Q: How does a binder grip a patch of leucines and valines bordered by glutamates and arginines? It has to cover greasy side chains while accommodating charges of both signs. The target is a DUF3486 family protein from Corallococcus.

Target: MTASSNERGRGRFRAIVEQTIQLARAMDEEYERLYPSTGGLLTASDLVRREVDALTGVRPRPAEQAFNQHLQVLDAADLVALVTLHYVGRDFQETDKPEKVLQRQRIGMKSSRAAEDAREKLSERSRLDGLLVQGLRKARSIGLDIEALPLTK

Starting minibinder: MEDYPKVTKEKIVRGKLIEIIMGMEGDILMGLEFYYDKKFVFSTEKEDGKYNVFDDYGEYLGRLTLRNVRRLVRRLIEFAEEGKLEPNPN

This is the structural model for those sequences.
């Protein structure tokens, strides 16, 4: 296999994104097995009870551990780029310009705690896998080369 | 947190008000109360460097670091933004 495993669709950062998607999906599936939902809506109090139980860590969560380990080995630029891409999936429209995305990246990199803030955001985000998939789709429509995100200054 | 200066943050999400009331001692969070659609959701009280969390009936749920309190608040806002959060019943 060459250093780039899929020349058309694979680059260094894209591989990170795809691994993040897989691990986030596994983490969400694990969470649903441990805390099944009966429908689409929760009362605010039910969500609090569920989240405090999850955050206190009393049940084994190996998929969450794998997701967290993945984030721990990434540098700040890649972590902020993942956050930027998930905002593209959540908040951007296909008519937005690439420069808007790059500016979001620059904002995230200005924090003195950029990596830590990014890990926190990614760990909290429900359906991160879907947001990143949509981020990849919208980035393509916008004409953004996602390999440029972690290199943006 | 009744005896501390208060900082209040508000946000309207899908037509419903989120209110976050924070009792502060200097820059240190001493307690937090969260309201959604004008109904109490949960509170925290600082104790020994961590935060005891209480539900809408005042029952103790657990202890969280400040980072995890922030994660809880963000999760509530996220569910509200996605249209997945119901206000507490009367």
């Amino acid at each position: 296999m060459t250093a780039s495993s899929n020349e058309r669709g694979r680059g260094r950062f894209r591989a990170i994104v795809e691994q993040t998607i897989q691990l986030a999906r596994a983490m969400d599936e694990e969470y649903e097995r441990l805390y099944p939902s009966t429908g689409g809506l929760l009362t605010a109090s039910d969500l609090v009870r569920r989240e405090v139980d999850a955050l206190t860590g009393v049940r084994p969560r190996p998929a969450e551990q794998a997701f967290n380990q993945h984030l721990q080995v990434l540098d700040a630029a890649d972590l902020v780029a993942l956050v930027t891409l998930h905002y593209v999936g959540r908040d951007f429209q296909e008519t937005d310009k690439p420069e808007k995305v790059l500016q979001r990246q620059r904002i995230g990199m200005k924090s003195s705690r950029a990596a830590e803030d990014a890990r926190e955001k990614l760990s909290e985000r429900s359906r991160l896998d879907g947001l990143l998939v949509q981020g990849l789709r919208k980035a393509r429509s916008i004409g953004l080369d996602i390999e440029a995100l972690p290199l943006t200054k | 947190m009744e005896d501390y200066p208060k900082v209040t943050k508000e946000k309207i999400v899908r037509g419903k008000l989120i209110e976050i009331i924070m009792g502060m001692e200097g820059d240190i969070l001493m307690g937090l109360e969260f309201y959604y659609d004008k109904k109490f959701v949960f509170s925290t009280e600082k104790e020994d460097g961590k935060y005891n969390v209480f539900d809408d009936y005042g029952e103790y749920l657990g202890r969280l670091t400040l980072r995890n309190v922030r994660r809880l608040v963000r999760r509530l806002i996220e569910f509200a933004e996605e249209g997945k959060l119901e206000p507490n019943p009367n």

A: The binder's strands and helix cover target L47, V48, V52 and L55, while its tail pairs with the backbone of target L42 and A44. Every structure and outcome here is computed, with nothing measured.

Q: Take K to H at binder position 16, E to Q at 33 and D to E at 56. Only D56 touches the target, at S45 and R49. Is this variant likely stickier?

A: No, predicted binding is about unchanged. E56 keeps the hydrogen bond and salt bridge, so a longer acid seems tolerated. The start remains the reference, which changes only when a variant beats it.

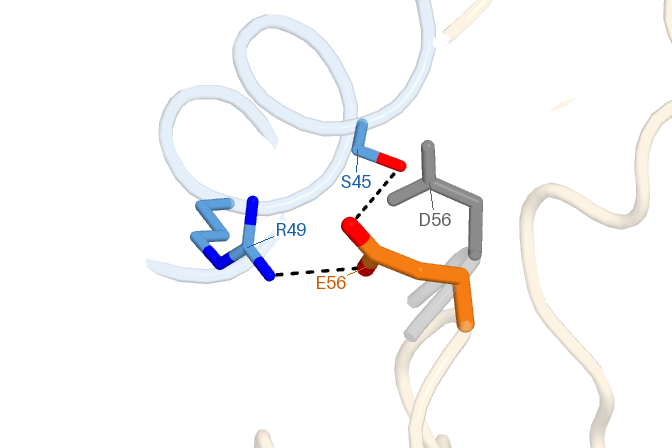
D to E at 56, old side chain gray and new orange, with target S45 and R49 in blue. Dashes in these pictures mark polar contacts in a single prediction; the discussion ignores those that don't recur across predictions.

Q: Beneficial, detrimental or neutral: D to N at 3, K to D at 38 and F to Y at 79? Only F79 makes contact, against target L47.

A: Neutral, as predicted. Tyrosine's similar ring still rests on L47.

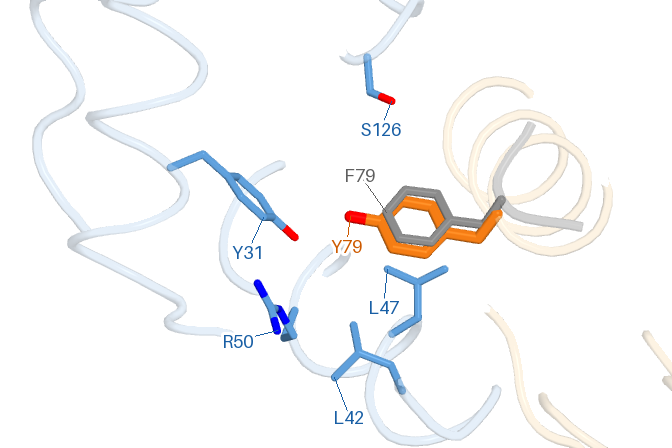
F to Y at 79, with target Y31, L42 and L47.

Q: How is binding affected by E to A at 45 and E to M at 78? E45 has no steady contact, and E78 touches target S126.

A: Positively, by a large predicted margin, and both swaps enter the reference. M78 lies along target E124, R125 and S126, and binder R71 and E82 gain hydrogen bonds to target S123 and S126, respectively. Methionine plausibly fits beside E124 better than another acid, though neither swap is tested alone.

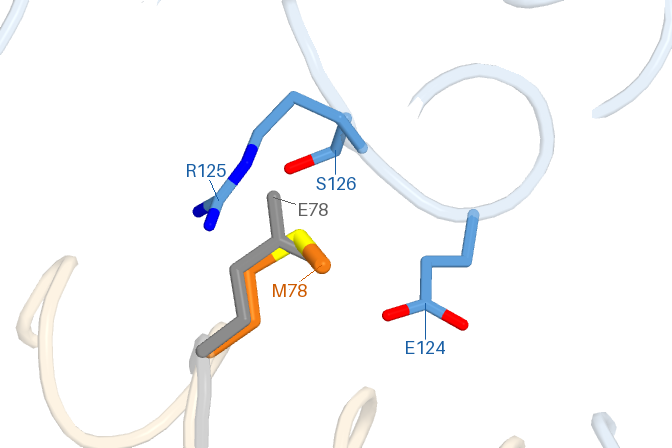
E to M at 78, with target E124, R125 and S126.

Q: Binder L72 sits against target V48 and E51. Is L to I at 72 likely to tighten binding?

A: No, it is predicted to be far weaker. Isoleucine keeps those neighbors and adds target L55, but binder E82 loses its hydrogen bond. Branching near the backbone may sit poorly in this helix.

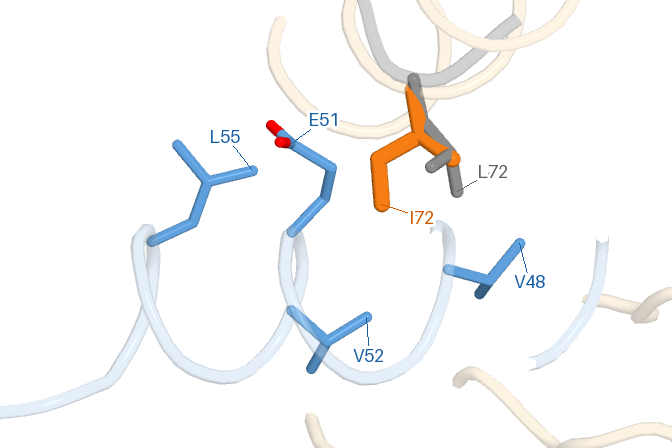
L to I at 72, with target V48, E51, V52 and L55.

Q: Which label fits D to E at 56, T to S at 65 and M to E at 78? D56 holds target S45 and R49, T65 has no steady partner, and M78 spans target E124 to S126.

A: Detrimental, strongly so in the prediction. E56 keeps its bonds, but E78 only grazes S126, and binder R71 releases target S123. Since E56 was tolerated earlier, losing methionine is the likeliest cause.

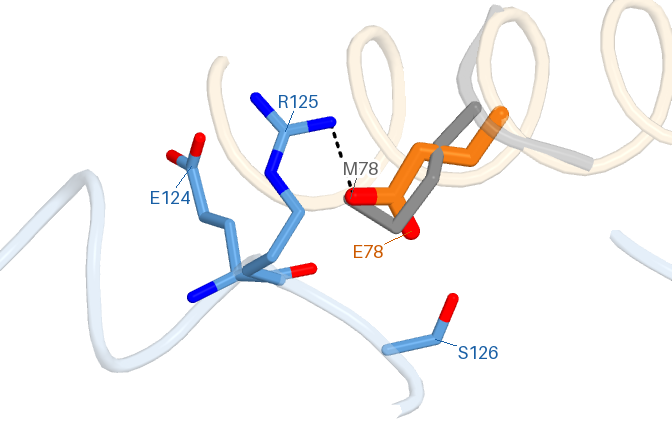
M to E at 78, with target E124, R125 and S126.

Q: Binder E82 hydrogen-bonds to target S126. How does E to L at 82 affect binding?

A: Negatively, with a large predicted loss. Leucine finds no steady contact, and the salt bridge from binder R67 to target E120 also goes. This position appears to need a polar group.

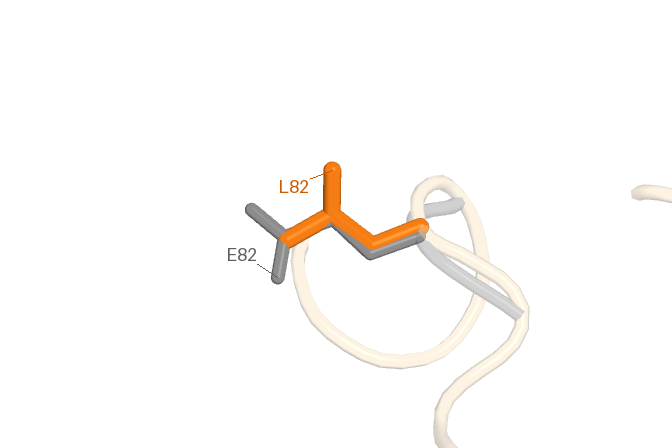
E to L at 82, with the old binder laid onto the new pose and no target residue near enough to draw.

Q: Binder G62 just brushes target V52. Is G to S at 62 likely stickier?

A: Yes, it is predicted to be, and S62 joins the reference. Serine lightly touches target V52 and T56. Such faint contacts explain little, though replacing glycine may steady the strand.

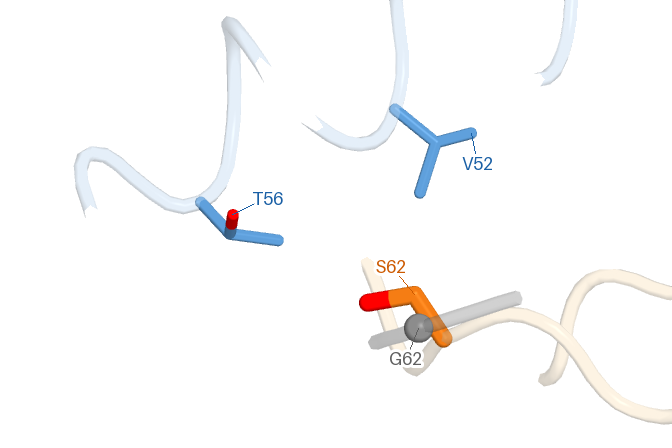
G to S at 62, with target V52 and T56.

Q: How would you label G to A at 31, a strand position with no steady target contact?

A: Neutral in the prediction. Alanine doesn't engage the target either.

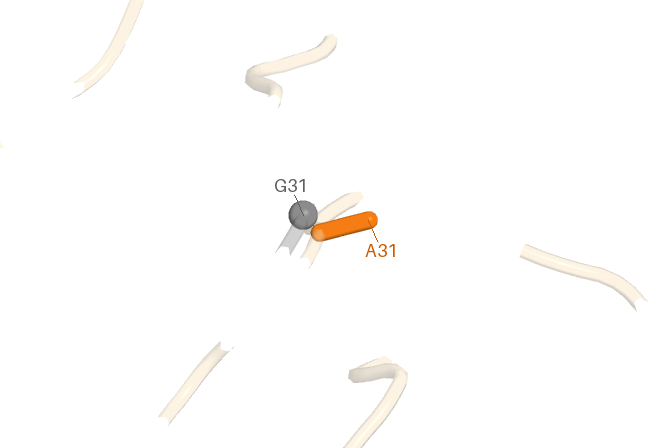
G to A at 31, with no target residue near enough to draw.

Q: How does binding respond to F to Y at 79 with E to L at 82? F79 touches target L47, and E82 now bonds to target R125 and S126.

A: Negatively, with a steep computed drop. Y79 reaches target L42 as well as L47, but L82 loses both polar links. Leucine is the probable culprit, having already hurt alone.

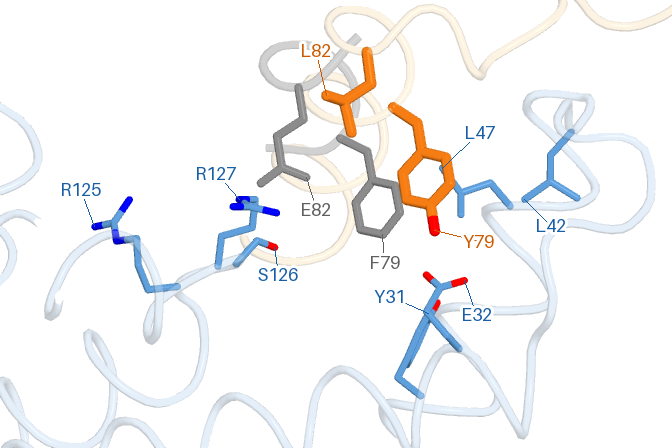
F to Y at 79 and E to L at 82, with target L42, L47, R125 and S126.

Q: Is F to V at 79, where the ring meets target L47, likely to improve the grip?

A: No, expect a far weaker one. Valine still touches L47, but binder R75 loses hold of target E124. A short, branched side chain may fill this spot poorly.

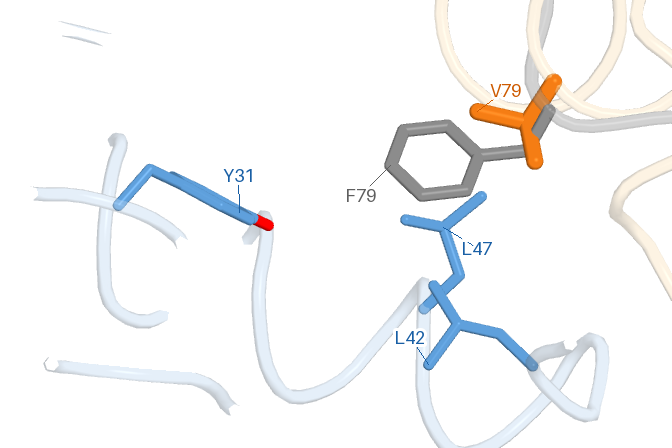
F to V at 79, with target Y31, L42 and L47.

Q: Choose a label for E to D at 86 with N to R at 88. E86 touches target L41 and T43 and pairs backbones with L42 and A44. N88 hydrogen-bonds to target A44 and S45.

A: Neutral, as modelled. D86 retains L41 and L42, while R88 has no steady partner. The tail's end seems forgiving.

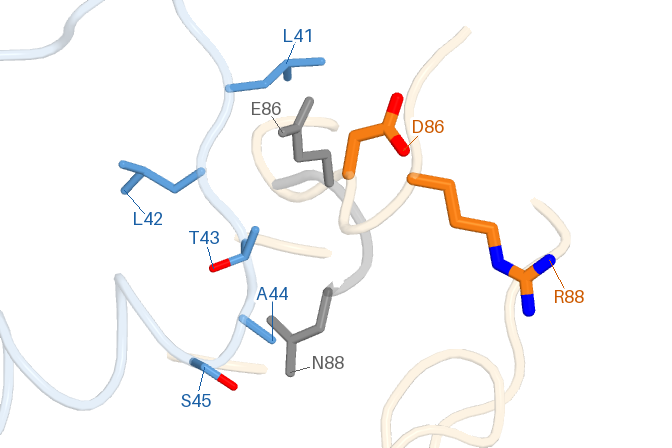
E to D at 86 and N to R at 88, with target L41 through S45.

Q: How is binding affected when that same asparagine changes alone, N to K at 88?

A: It isn't, really, in the prediction. Lysine gives up the hydrogen bonds, suggesting they contribute little.

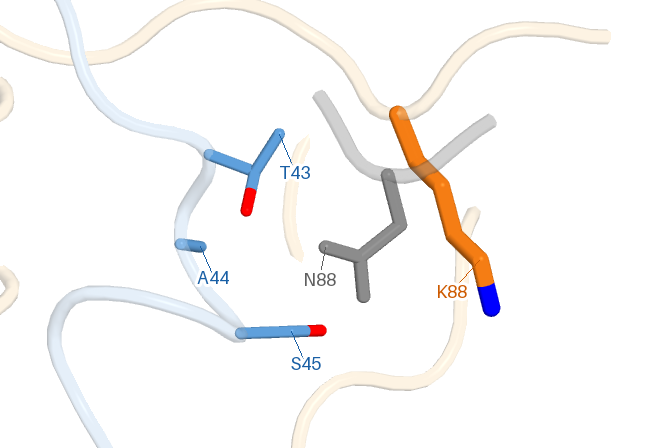
N to K at 88, with target T43, A44 and S45.

Q: Is the binder likely stickier with V to Q at 41, D to T at 55 and E to I at 86? V41 touches target A44, D55 pairs with target R49, and E86 runs along target L41 to A44.

A: No, it is predicted to be less sticky. Q41 keeps its contact and I86 its backbone bonds, but binder positions 55 and 56 both lose their salt bridges to R49. That may be the cost, even though binder Y57 and E59 pick up R49.

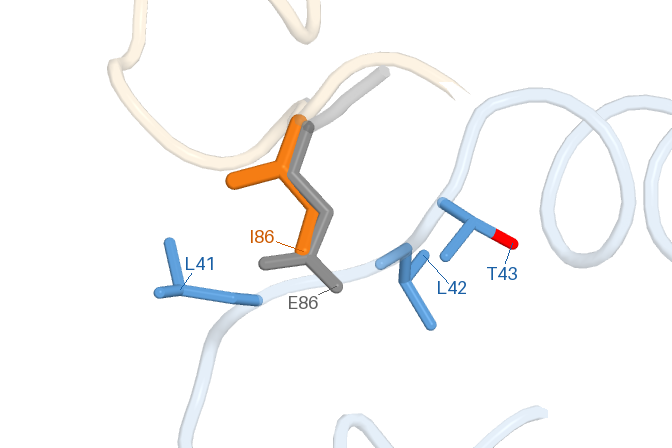
E to I at 86, with target L41, L42 and T43.

Q: What label suits Y to D at 36, P to K at 87 and N to R at 88? Y36 rests on target A44, P87 grazes target T43, and N88 bonds to target A44 and S45.

A: Detrimental, by prediction. None of the new residues makes steady contact. R88 was tolerated before, which points to losing tyrosine's packing or proline's stiffness.

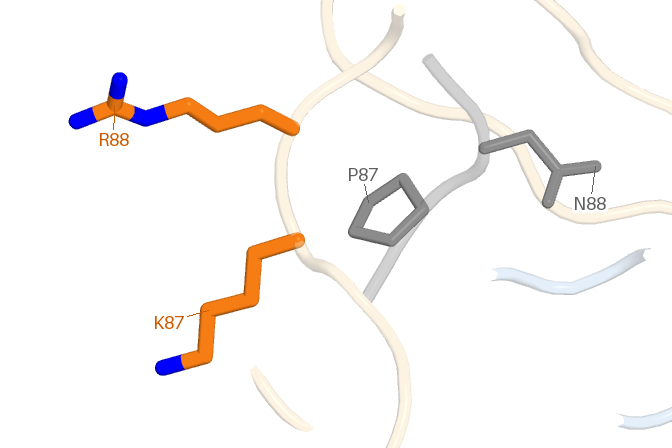
N to R at 88 and P to K at 87, with the old binder laid onto the new pose and no target residue near enough to draw.

Q: What happens to binding with S to Y at 62, F to M at 79 and L to P at 85? S62 brushes target V52 and T56, F79 meets target L47, and L85 covers target A44 and L47.

A: It is predicted to improve, and this becomes the reference. Y62 settles against V52 and T56, M79 touches target L47 and E51, and P85 keeps leucine's partners. Fuller packing or a stiffer tail could be responsible, but the swaps can't be separated.

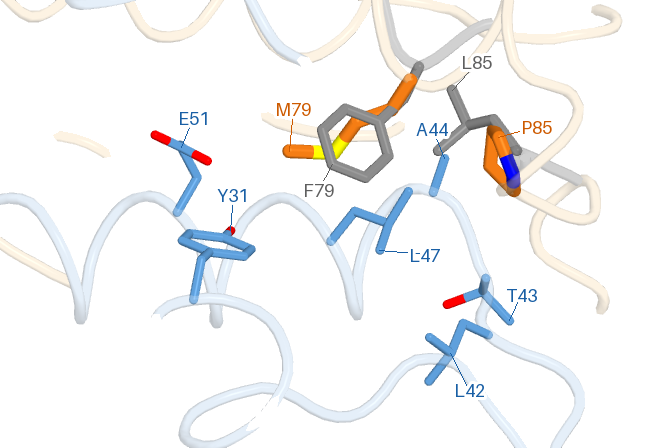
L to P at 85 and F to M at 79, with target A44, L47 and E51.

Q: Binder R75 forms a salt bridge with target E51 and a hydrogen bond to target E124's backbone. Is R to K at 75 likely stickier?

A: No, predicted binding is far weaker. Lysine touches E51 but makes neither bond. Arginine's broad, forked tip can probably span both partners where lysine's amine cannot.

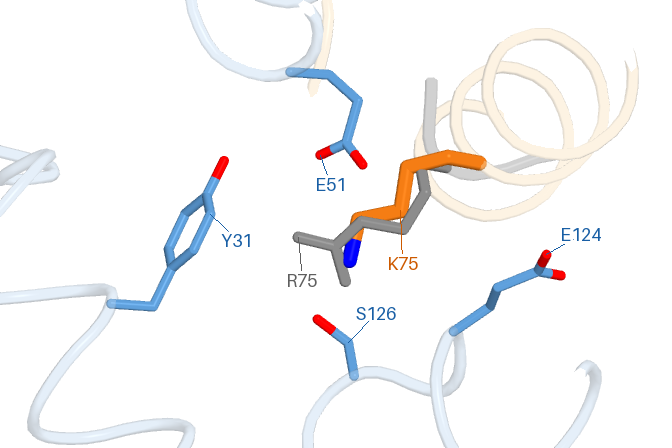
R to K at 75, with target Y31, E51, E124 and S126.

Q: Which design comes out best?

A: The one carrying A45, Y62, M78, M79 and P85, predicted to bind far better than the start, with a confidently modelled interface: MEDYPKVTKEKIVRGKLIEIIMGMEGDILMGLEFYYDKKFVFSTAKEDGKYNVFDDYGEYLYRLTLRNVRRLVRRLIMMAEEGKPEPNPN

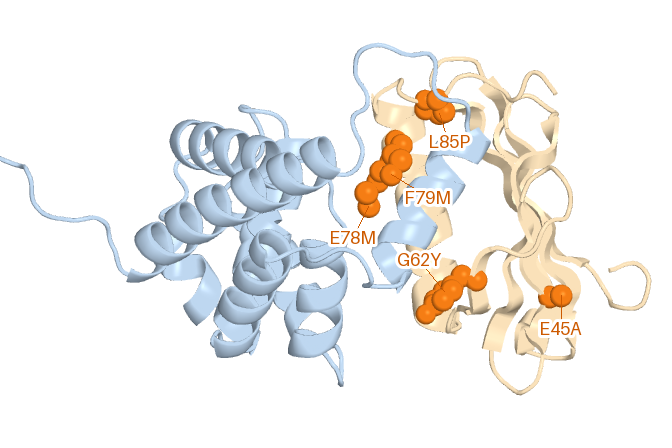
The final complex, target pale blue and binder pale orange, with side chains that differ from the start as orange spheres.

Q: So what does this target want from a binder?

A: On the binder's helix, the predictions favor leucine at 72, arginine at 75 between target E51 and E124, methionine at 78 along target E124 and R125, and glutamate at 82 for target S126. Position 79 suits a sizable side chain, aromatic or methionine, over target L47.

With less certainty, they favor acids at binder 55 and 56 facing target R49, tyrosine at 62 over target V52 and T56, and Y36 and P85 against target A44. Position 86 pairs through its backbone, and 88 tolerates change.

They disfavor isoleucine at 72, lysine at 75, glutamate at 78, valine at 79 and leucine at 82. On this helix, even a conservative swap can be costly.